The target was D,D-heptose 1,7-bisphosphate phosphatase from Sphingobacteriales bacterium UPWRP_1, possibly just one domain of it.

Target sequence: MSTQPVERLLQVWNVNSDWTLFLDRDGVMNVKPENDYVRTAQQLQWITGVPQSIARLNRHFKHTIVVTNQQGIGKGLMTEQDLLNLFAAMQNTLNATGAAIDAWYYCPHLAADNCLCRKPKVQMALQARTDFGDIDFKKAIMVGDSESDIEFGKRLGMKTVFIVPSLPVLPQNLPAADIICATLPLFAAAFD

Starting minibinder: ETFTFEFEFESEEDARRRFAAVLEARRRGLSPREAAERAFGETERRPFRGRATIGPEVYVFEPR

Co-folded model of the target and the binder:
């Protein structure tokens, strides 16, 4: 597996410990269930190698932050407390590998609610900047598996990584992110 | 097949448009080389240079 092109681009960007990593959750950290939502820790299936990859990424980024659309709450399929319990369970699994997420942001709204927080709208990132005080979006990377994630990152001047598990098979309507790769662990392998 | 090449472009928007064309050509089954040639071949000289890698496991697009 060749990570050299990714390593080179990270060097060109001068990625260092002042940078912030923004991660989508579903399809990046855990398997996205078909026609359903992950509502409990029992339903959650980690993508192979992700906890270890986040531990590696933690050593290279000042902040590692989740930003996730969770329309299941707006649909009444799960509660906000269900999601918070799931985040806590995920964090416990990460901690067991020496990894952590520094903050978890979510949008509970329906797409039709026209809120400010549902990606590609950027309020979750703006809130993170307020909360941390030192985030510079031009020194940030957004990793996601949907077009809305890439647009979210681009609107703020972040670098973008688009996750496509089906590689080498490409889906239709593929956004032109700076990096396209199959999994978060493949991206993480470019960091030492 | 992995194909790494350098390219020239006029602006960030031009580079993004051409990389989108690479992705579409790849989705249609053209090889990495054919996709690159379709998106960047036989155009006038441009002031900026970039580097791209097109492969089965990763795509990297560096328009600077």
């Amino acid at each position: 597996m060749s990570t050299q092109p990714v390593e080179r681009l990270l060097q060109v960007w001068n990625v260092n410990s002042d940078w912030t990593l923004f991660l989508d959750r579903d399809g990046v950290m855990n398997v996205k269930p078909e026609n359903d939502y992950v509502r409990t820790a029992q339903q959650l299936q980690w993508i192979t190698g992700v906890p270890q990859s986040i531990a590696r990424l933690n050593r290279h980024f000042k902040h590692t932050i989740v930003v996730t659309n969770q329309q299941g709450i707006g649909k009444g399929l799960m509660t906000e407390q269900d999601l918070l319990n799931l985040f806590a369970a995920m964090q416990n699994t990460l901690n067991a590998t020496g990894a952590a997420i520094d903050a978890w942001y979510y949008c509970p709204h329906l797409a039709a609610d026209n809120c400010l927080c549902r990606k590609p709208k950027v309020q979750m990132a703006l809130q993170a900047r307020t909360d941390f005080g030192d985030i510079d979006f031009k020194k940030a990377i957004m990793v996601g598996d949907s077009e809305s994630d890439i647009e979210f990152g681009k609107r703020l001047g972040m670098k973008t990584v688009f996750i496509v598990p089906s590689l080498p098979v490409l889906p239709q309507n593929l956004p032109a992110a700076d990096i396209i790769c199959a999994t978060l662990p493949l991206f993480a392998a470019a960091f030492d | 097949e992995t194909f790494t090449f350098e390219f020239e472009f006029e602006s960030e928007e031009d580079a993004r448009r051409r990389f989108a064309a690479v992705l579409e050509a790849r989705r249609r089954g053209l090889s990495p080389r054919e996709a690159a040639e379709r998106a960047f071949g036989e155009t006038e000289r441009r002031p900026f240079r970039g580097r791209a890698t097109i492969g089965p496991e990763v795509y990297v697009f560096e328009p600077r």

All structures and binding changes were computed, and none was checked by experiment.

Design 1 made R26→Q and R27→E in the helix of the starting binder, the first reference. R26 had grazed the target's L170, while R27 lay against L170 and Q172. Predicted binding was greatly reduced, and no reliable complex emerged. The shorter, acidic E27 may have covered this loop poorly, although either substitution could have been responsible.

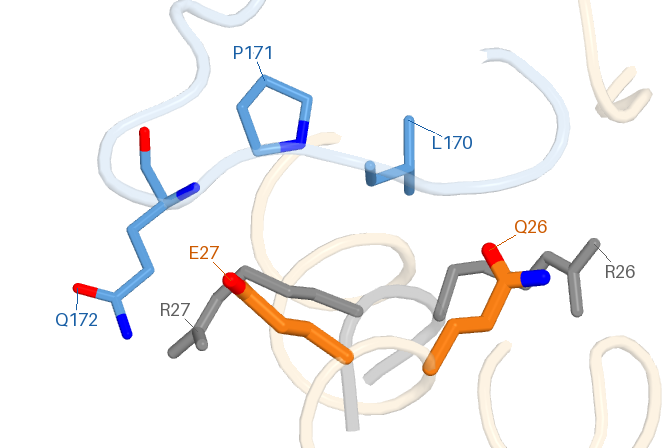
R26→Q and R27→E overlaid on the earlier pose by the target's L170, P171 and Q172, with old side chains gray, new ones orange and target residues blue. Throughout, dashed lines are the polar contacts of just the one model drawn; the text counts only contacts that most of the models share.

Design 2 combined E8→D, at a position without lasting target contact, with V58→F in the third strand, where valine touched the target's C181. It ranked higher and became the reference. D8 stayed out of the interface, whereas F58 reached the target's S2, T3, V6, C181 and L186. The ring probably filled a largely nonpolar patch that valine could not span, though it was not tested alone.

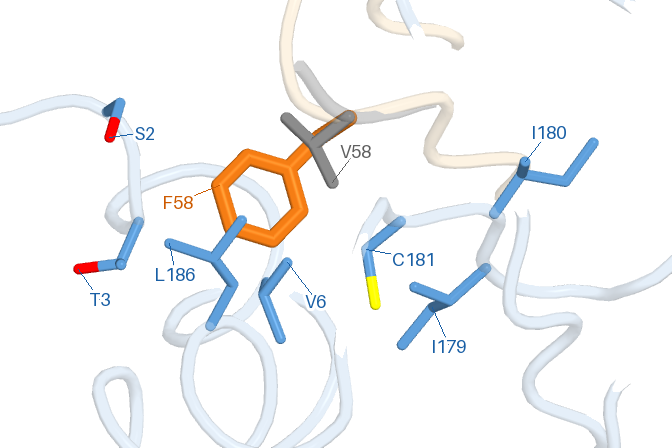
V58→F among the target's S2, T3, V6, C181 and L186.

Design 3 introduced E62→W and R64→W. E62 had rested on the target's L9, and R64 had no steady partner. The pair ranked far lower, with no dependable binding mode. Tryptophan at 62 may have been too bulky beside the target's helix.

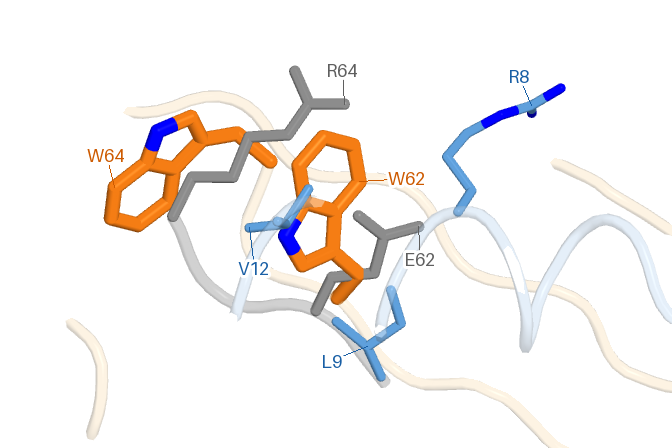
E62→W and R64→W near the target's R8, L9 and V12.

Design 4 carried E42→A, in a loop that made no sustained contact with the target. Predicted binding was essentially unchanged, and the reference stood. Alanine found no partner either, consistent with a position outside the interface.

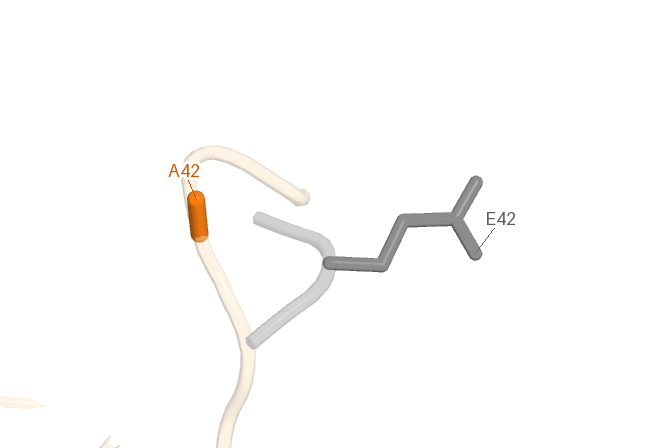
E42→A, with the old binder overlaid on the new pose and no target residue close enough to draw.

Design 5 tested F61→L, where the backbone hydrogen-bonded to the target's D178. It ranked about level and was not kept. L61 only brushed the target's L9 and D178. The binder's R16 gained a salt bridge to D178, and its E57 engaged the target's A182 and L186, but binder residues L23 and V60 lost some packing. These shifts may have canceled out.

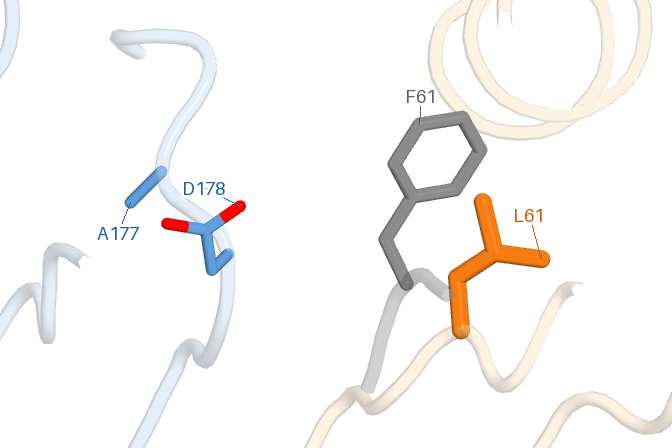
F61→L beside the target's A177 and D178.

Design 6 paired L23→Q with E62→L. L23 had nestled against the target's L174 and I180, and E62 against its L9. The substitutions were predicted to weaken binding sharply, and the binder could not be placed with confidence. A polar amide plausibly suited the hydrophobic surface opposite position 23 poorly, though the loss of glutamate may also have mattered.

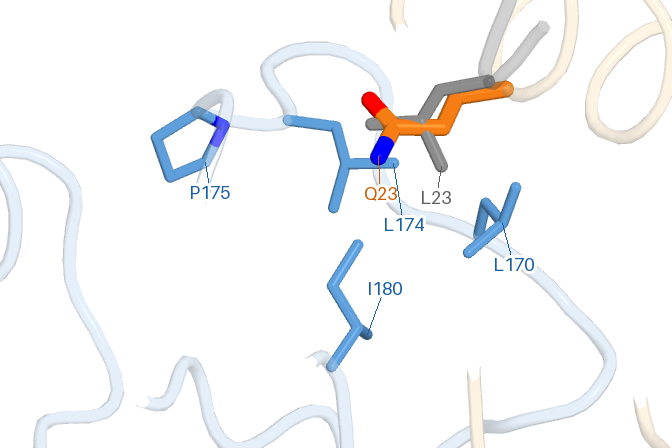
L23→Q facing the target's L170, L174, P175 and I180.

Design 7 made L23→M, again opposite the target's L174 and I180, and E57→Q, at a loop residue that skimmed the target's L167, I180 to A182, and L186. It ranked lower. M23 met the target's L170 and L174 but left I180. Q57 packed against the target's M1 and L186 and formed a backbone hydrogen bond with A182. Losing the I180 contact may have outweighed those gains.

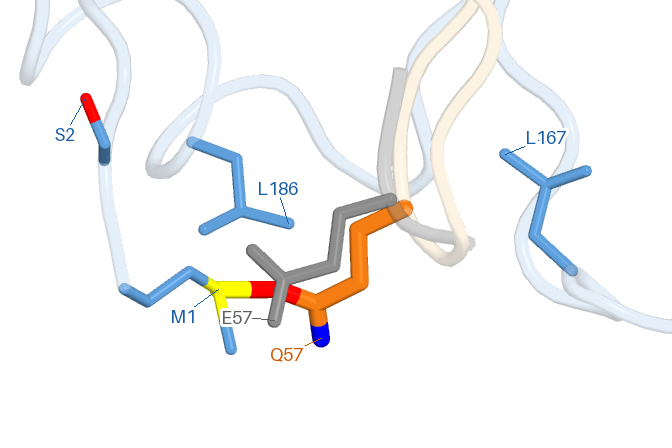
E57→Q near the target's M1, S2, L167 and L186.

Design 8 combined F19→R with F58→L. F19 had lightly touched the target's A176, A177 and I180, while F58 covered the patch around its V6 and C181. Predicted binding was severely reduced, leaving no trustworthy pose. Leucine may have underfilled the patch, and arginine may have disturbed the nonpolar surroundings of position 19.

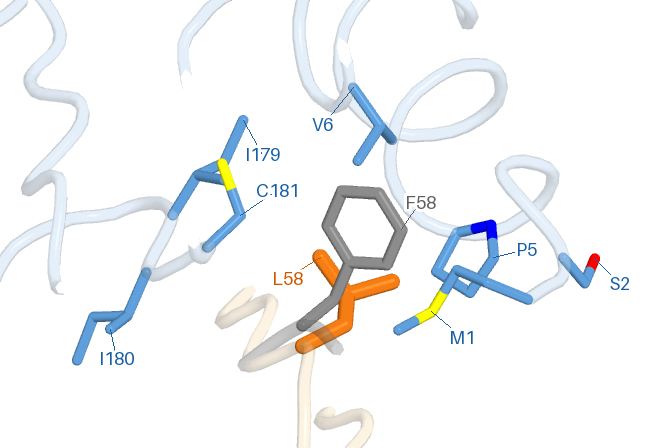
F58→L by the target's S2, P5, V6, I180 and C181.

Design 9 carried Y59→F and E62→V. Y59 had packed against the target's L170 and I180 and shared a backbone hydrogen bond with I180, while E62 contacted its L9. The design ranked lower, and its placement was uncertain. Phenylalanine retained the ring, so the missing hydroxyl or the missing acid at 62 seemed the likelier cause.

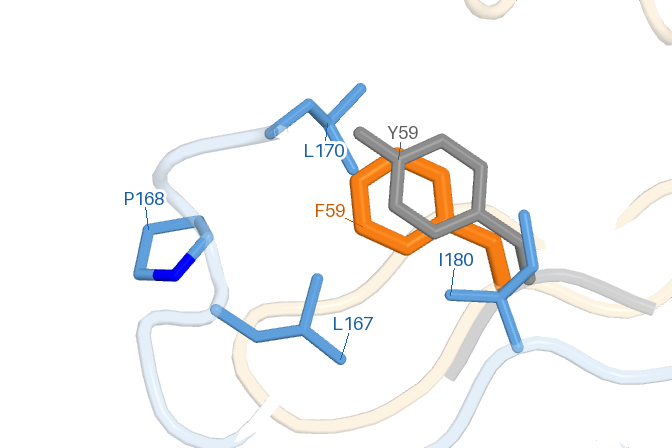
Y59→F next to the target's L167, P168, L170 and I180.

Design 10 made only F9→A, at a first-strand position with no stable target contact. Predicted binding was improved, making this the reference. A9 did not engage the target either. However, the binder's R16 traded its proximity to the target's like-charged K154 for a salt bridge with D178, and its E57 gained a backbone hydrogen bond to the target's A182 and packing on L186. The binder's V60 lost the target's V6. The effect appeared indirect, perhaps a resettling of the binder once the ring was gone.

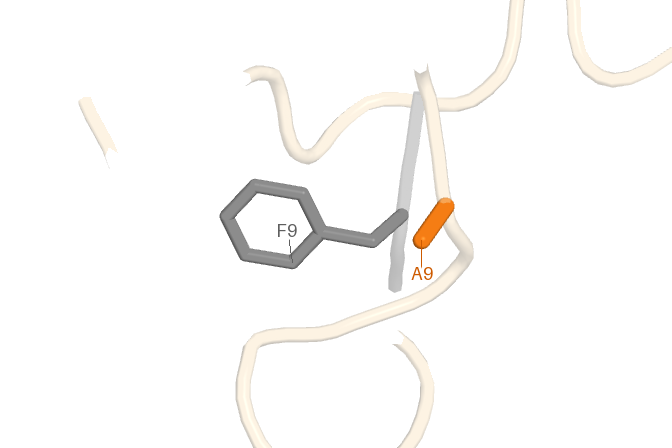
F9→A, with no target residue near enough to be drawn.

Design 11 introduced R27→F and P56→I. R27 had stretched along the target's L170, P171 and Q172, and P56 sat at the fringe of its L167 and P168. The result ranked far lower, without a credible complex. A rigid ring may have followed this partly polar loop less well than arginine, or removing proline may have loosened the binder's turn.

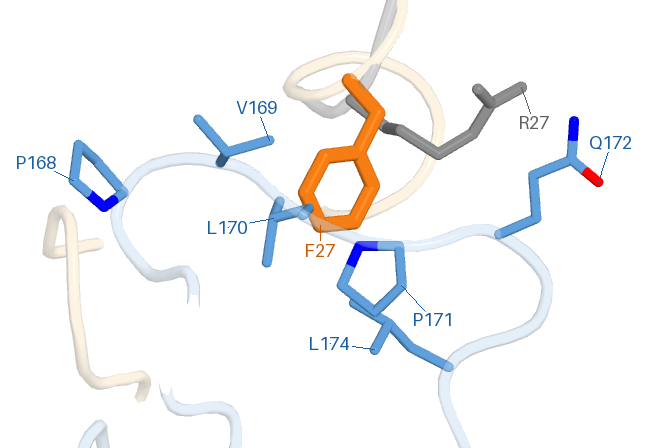
R27→F overlaid on the earlier pose beside the target's L170, P171, Q172 and L174.

Design 12 paired R51→Y with E57→I. R51 had leaned on the target's R8 despite their shared charge, and E57 contacted its A182 and L186. This was predicted to weaken binding. Y51 hardly reached R8, while I57 kept both contacts and added the target's M1. Relieving the repulsion may not have repaid the lost packing, but the contacts gave no clear explanation.

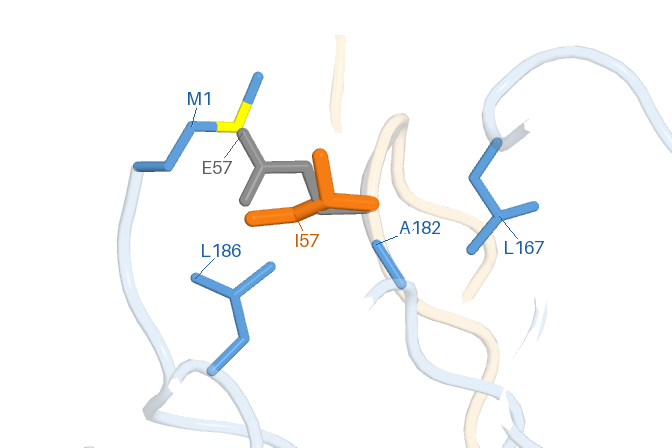
E57→I among the target's M1, L167, A182 and L186.

Design 13 made R27→P, opposite the target's L170 to Q172, and F61→G, where the backbone bonded to its D178. Predicted binding fell steeply, and no convincing pose was found. Proline tends to break helices and glycine to destabilize strands, so either could have undermined the binding face.

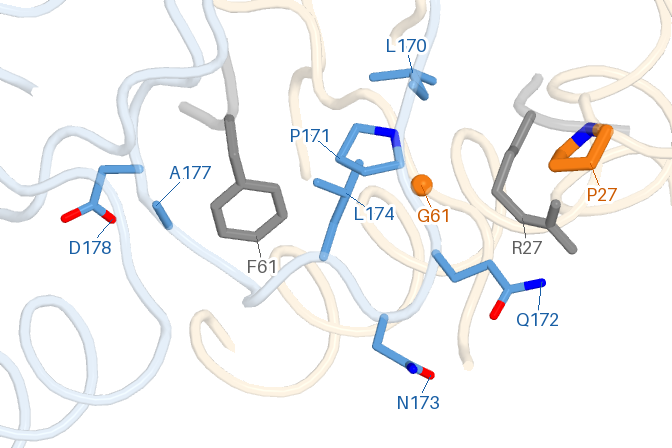
R27→P and F61→G overlaid on the earlier pose near the target's L170 to L174, A177 and D178.

Design 14 combined E57→I with F58→Y. E57 had engaged the target's A182 and L186, and F58 now lay on its S2 and P5. The design ranked lower. I57 preserved its contacts, and Y58 kept its own while adding the target's C181 and a hydrogen bond to the S2 backbone. These contacts did not explain the decline, although burying a hydroxyl can be costly.

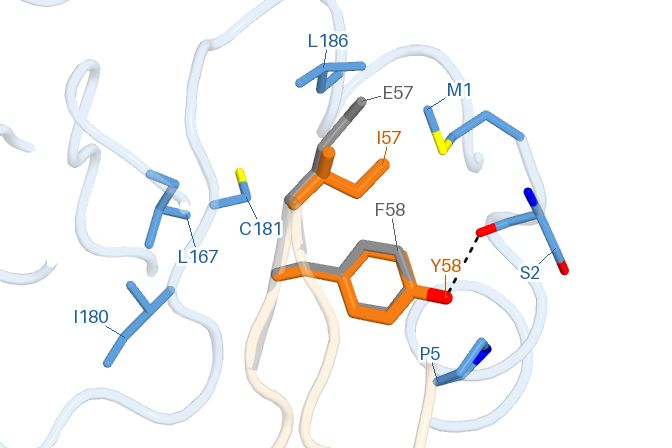
F58→Y and E57→I by the target's M1, S2, P5, C181 and L186.

Design 15 joined G55→S, at a position lacking steady target contact, to F61→L, whose backbone had bonded to the target's D178. It ranked higher and replaced the reference. S55 stayed clear of the target, and L61 merely grazed its L9 and D178. The binder's R27 gained a hydrogen bond to the target's Q172, its L23 moved from L174 to L170, and its F58 exchanged S2 and P5 for T3. Since F61→L alone had been neutral in design 5, the gain may have depended on S55 or the A9 background.

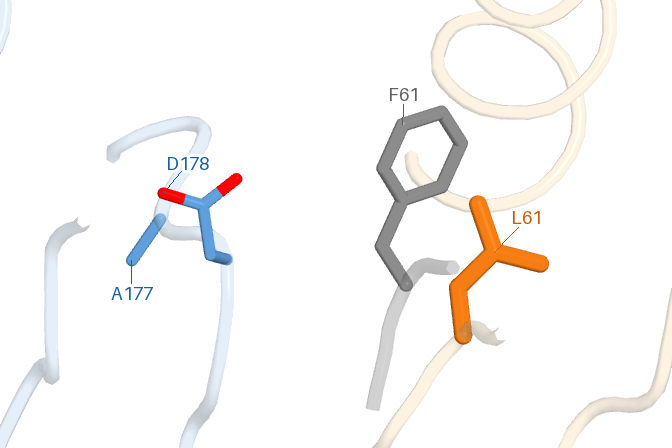
F61→L next to the target's A177 and D178.

Design 16 carried E57→Q and E62→K. E57 had contacted the target's M1, A182 and L186, and E62 now formed a salt bridge with its R8. Predicted binding was much reduced. Q57 kept the same partners, while K62 packed along the target's R8, L9 and V12 without the salt bridge. The charge reversal beside R8 was the probable cause, and extra packing by the binder's L23 and V60 did not compensate.

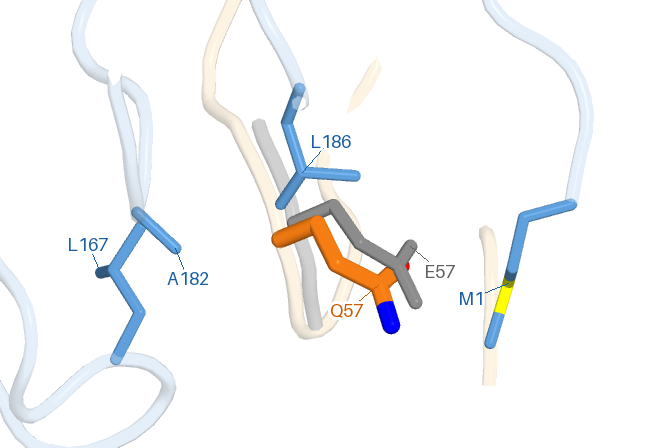
E57→Q near the target's M1, L167, A182 and L186.

Design 17 made R51→S, near the target's like-charged R8, and F58→T, where the ring spanned its T3, V6, C181 and L186. It ranked far lower. S51 lost touch with the target, and T58 retained only C181, as valine had at the start. The binder's L23 also left the target's L170. Emptying the patch at 58 probably accounted for much of the loss.

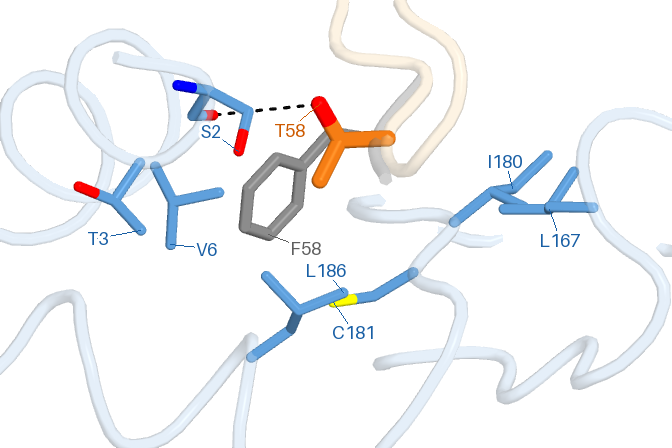
F58→T facing the target's T3, V6, C181 and L186.

Design 18 paired P56→D with E57→F. P56 had just reached the target's L167, P168 and A182, while E57 contacted its M1, A182 and L186. Predicted binding was about the same, so the reference was retained. D56 settled against the target's P168, and F57 reproduced the contacts of glutamate. The bond to A182 came from the backbone, which may explain why such a different side chain was tolerated.

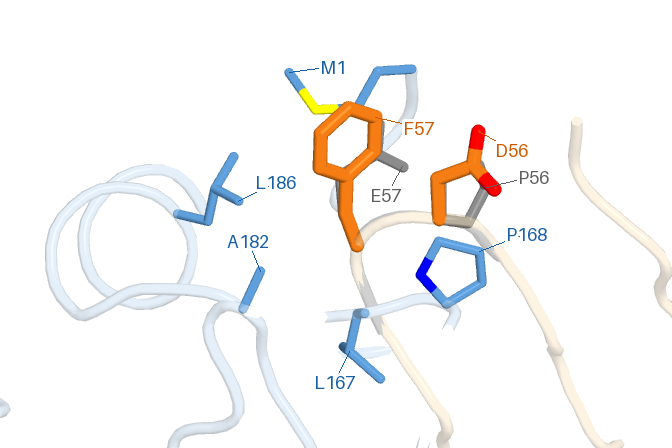
P56→D and E57→F by the target's M1, L167, P168, A182 and L186.

Design 15 was the best overall, carrying E8→D, F9→A, G55→S, V58→F and F61→L. It ranked far above the start, and its interface was predicted with confidence.

Final sequence: ETFTFEFDAESEEDARRRFAAVLEARRRGLSPREAAERAFGETERRPFRGRATISPEFYVLEPR

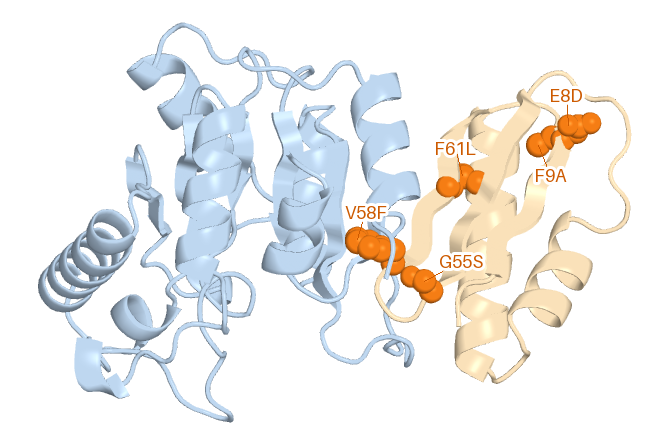
The final complex, with the target pale blue, the binder pale orange and side chains that differ from the start as orange spheres.

The predictions favored a binder that laid its third strand and preceding loop along the target, with backbone hydrogen bonds from binder positions 59 and 57 to the target's I180 and A182. On the binder, they favored phenylalanine at 58 to cover the target's T3, V6, C181 and L186, and tyrosine at 59 to pack on L167, L170 and I180 and hydrogen-bond to the P168 backbone. T53, V60 and P63 added packing on the target's P5 and V12. In the binder's helix, leucine at 23 suited the target's L170 and I180, and arginine at 27 both covered L170 and L174 and hydrogen-bonded to Q172. Salt bridges joined the binder's E62 to the target's R8 and its R16 to D178, and alanine at binder position 9 appeared to help indirectly.

The predictions disfavored smaller side chains at 58, a positive charge at 62, and replacement of L23, R27 or Y59. Each of those substitutions came with a second one, so their individual costs remained inferences.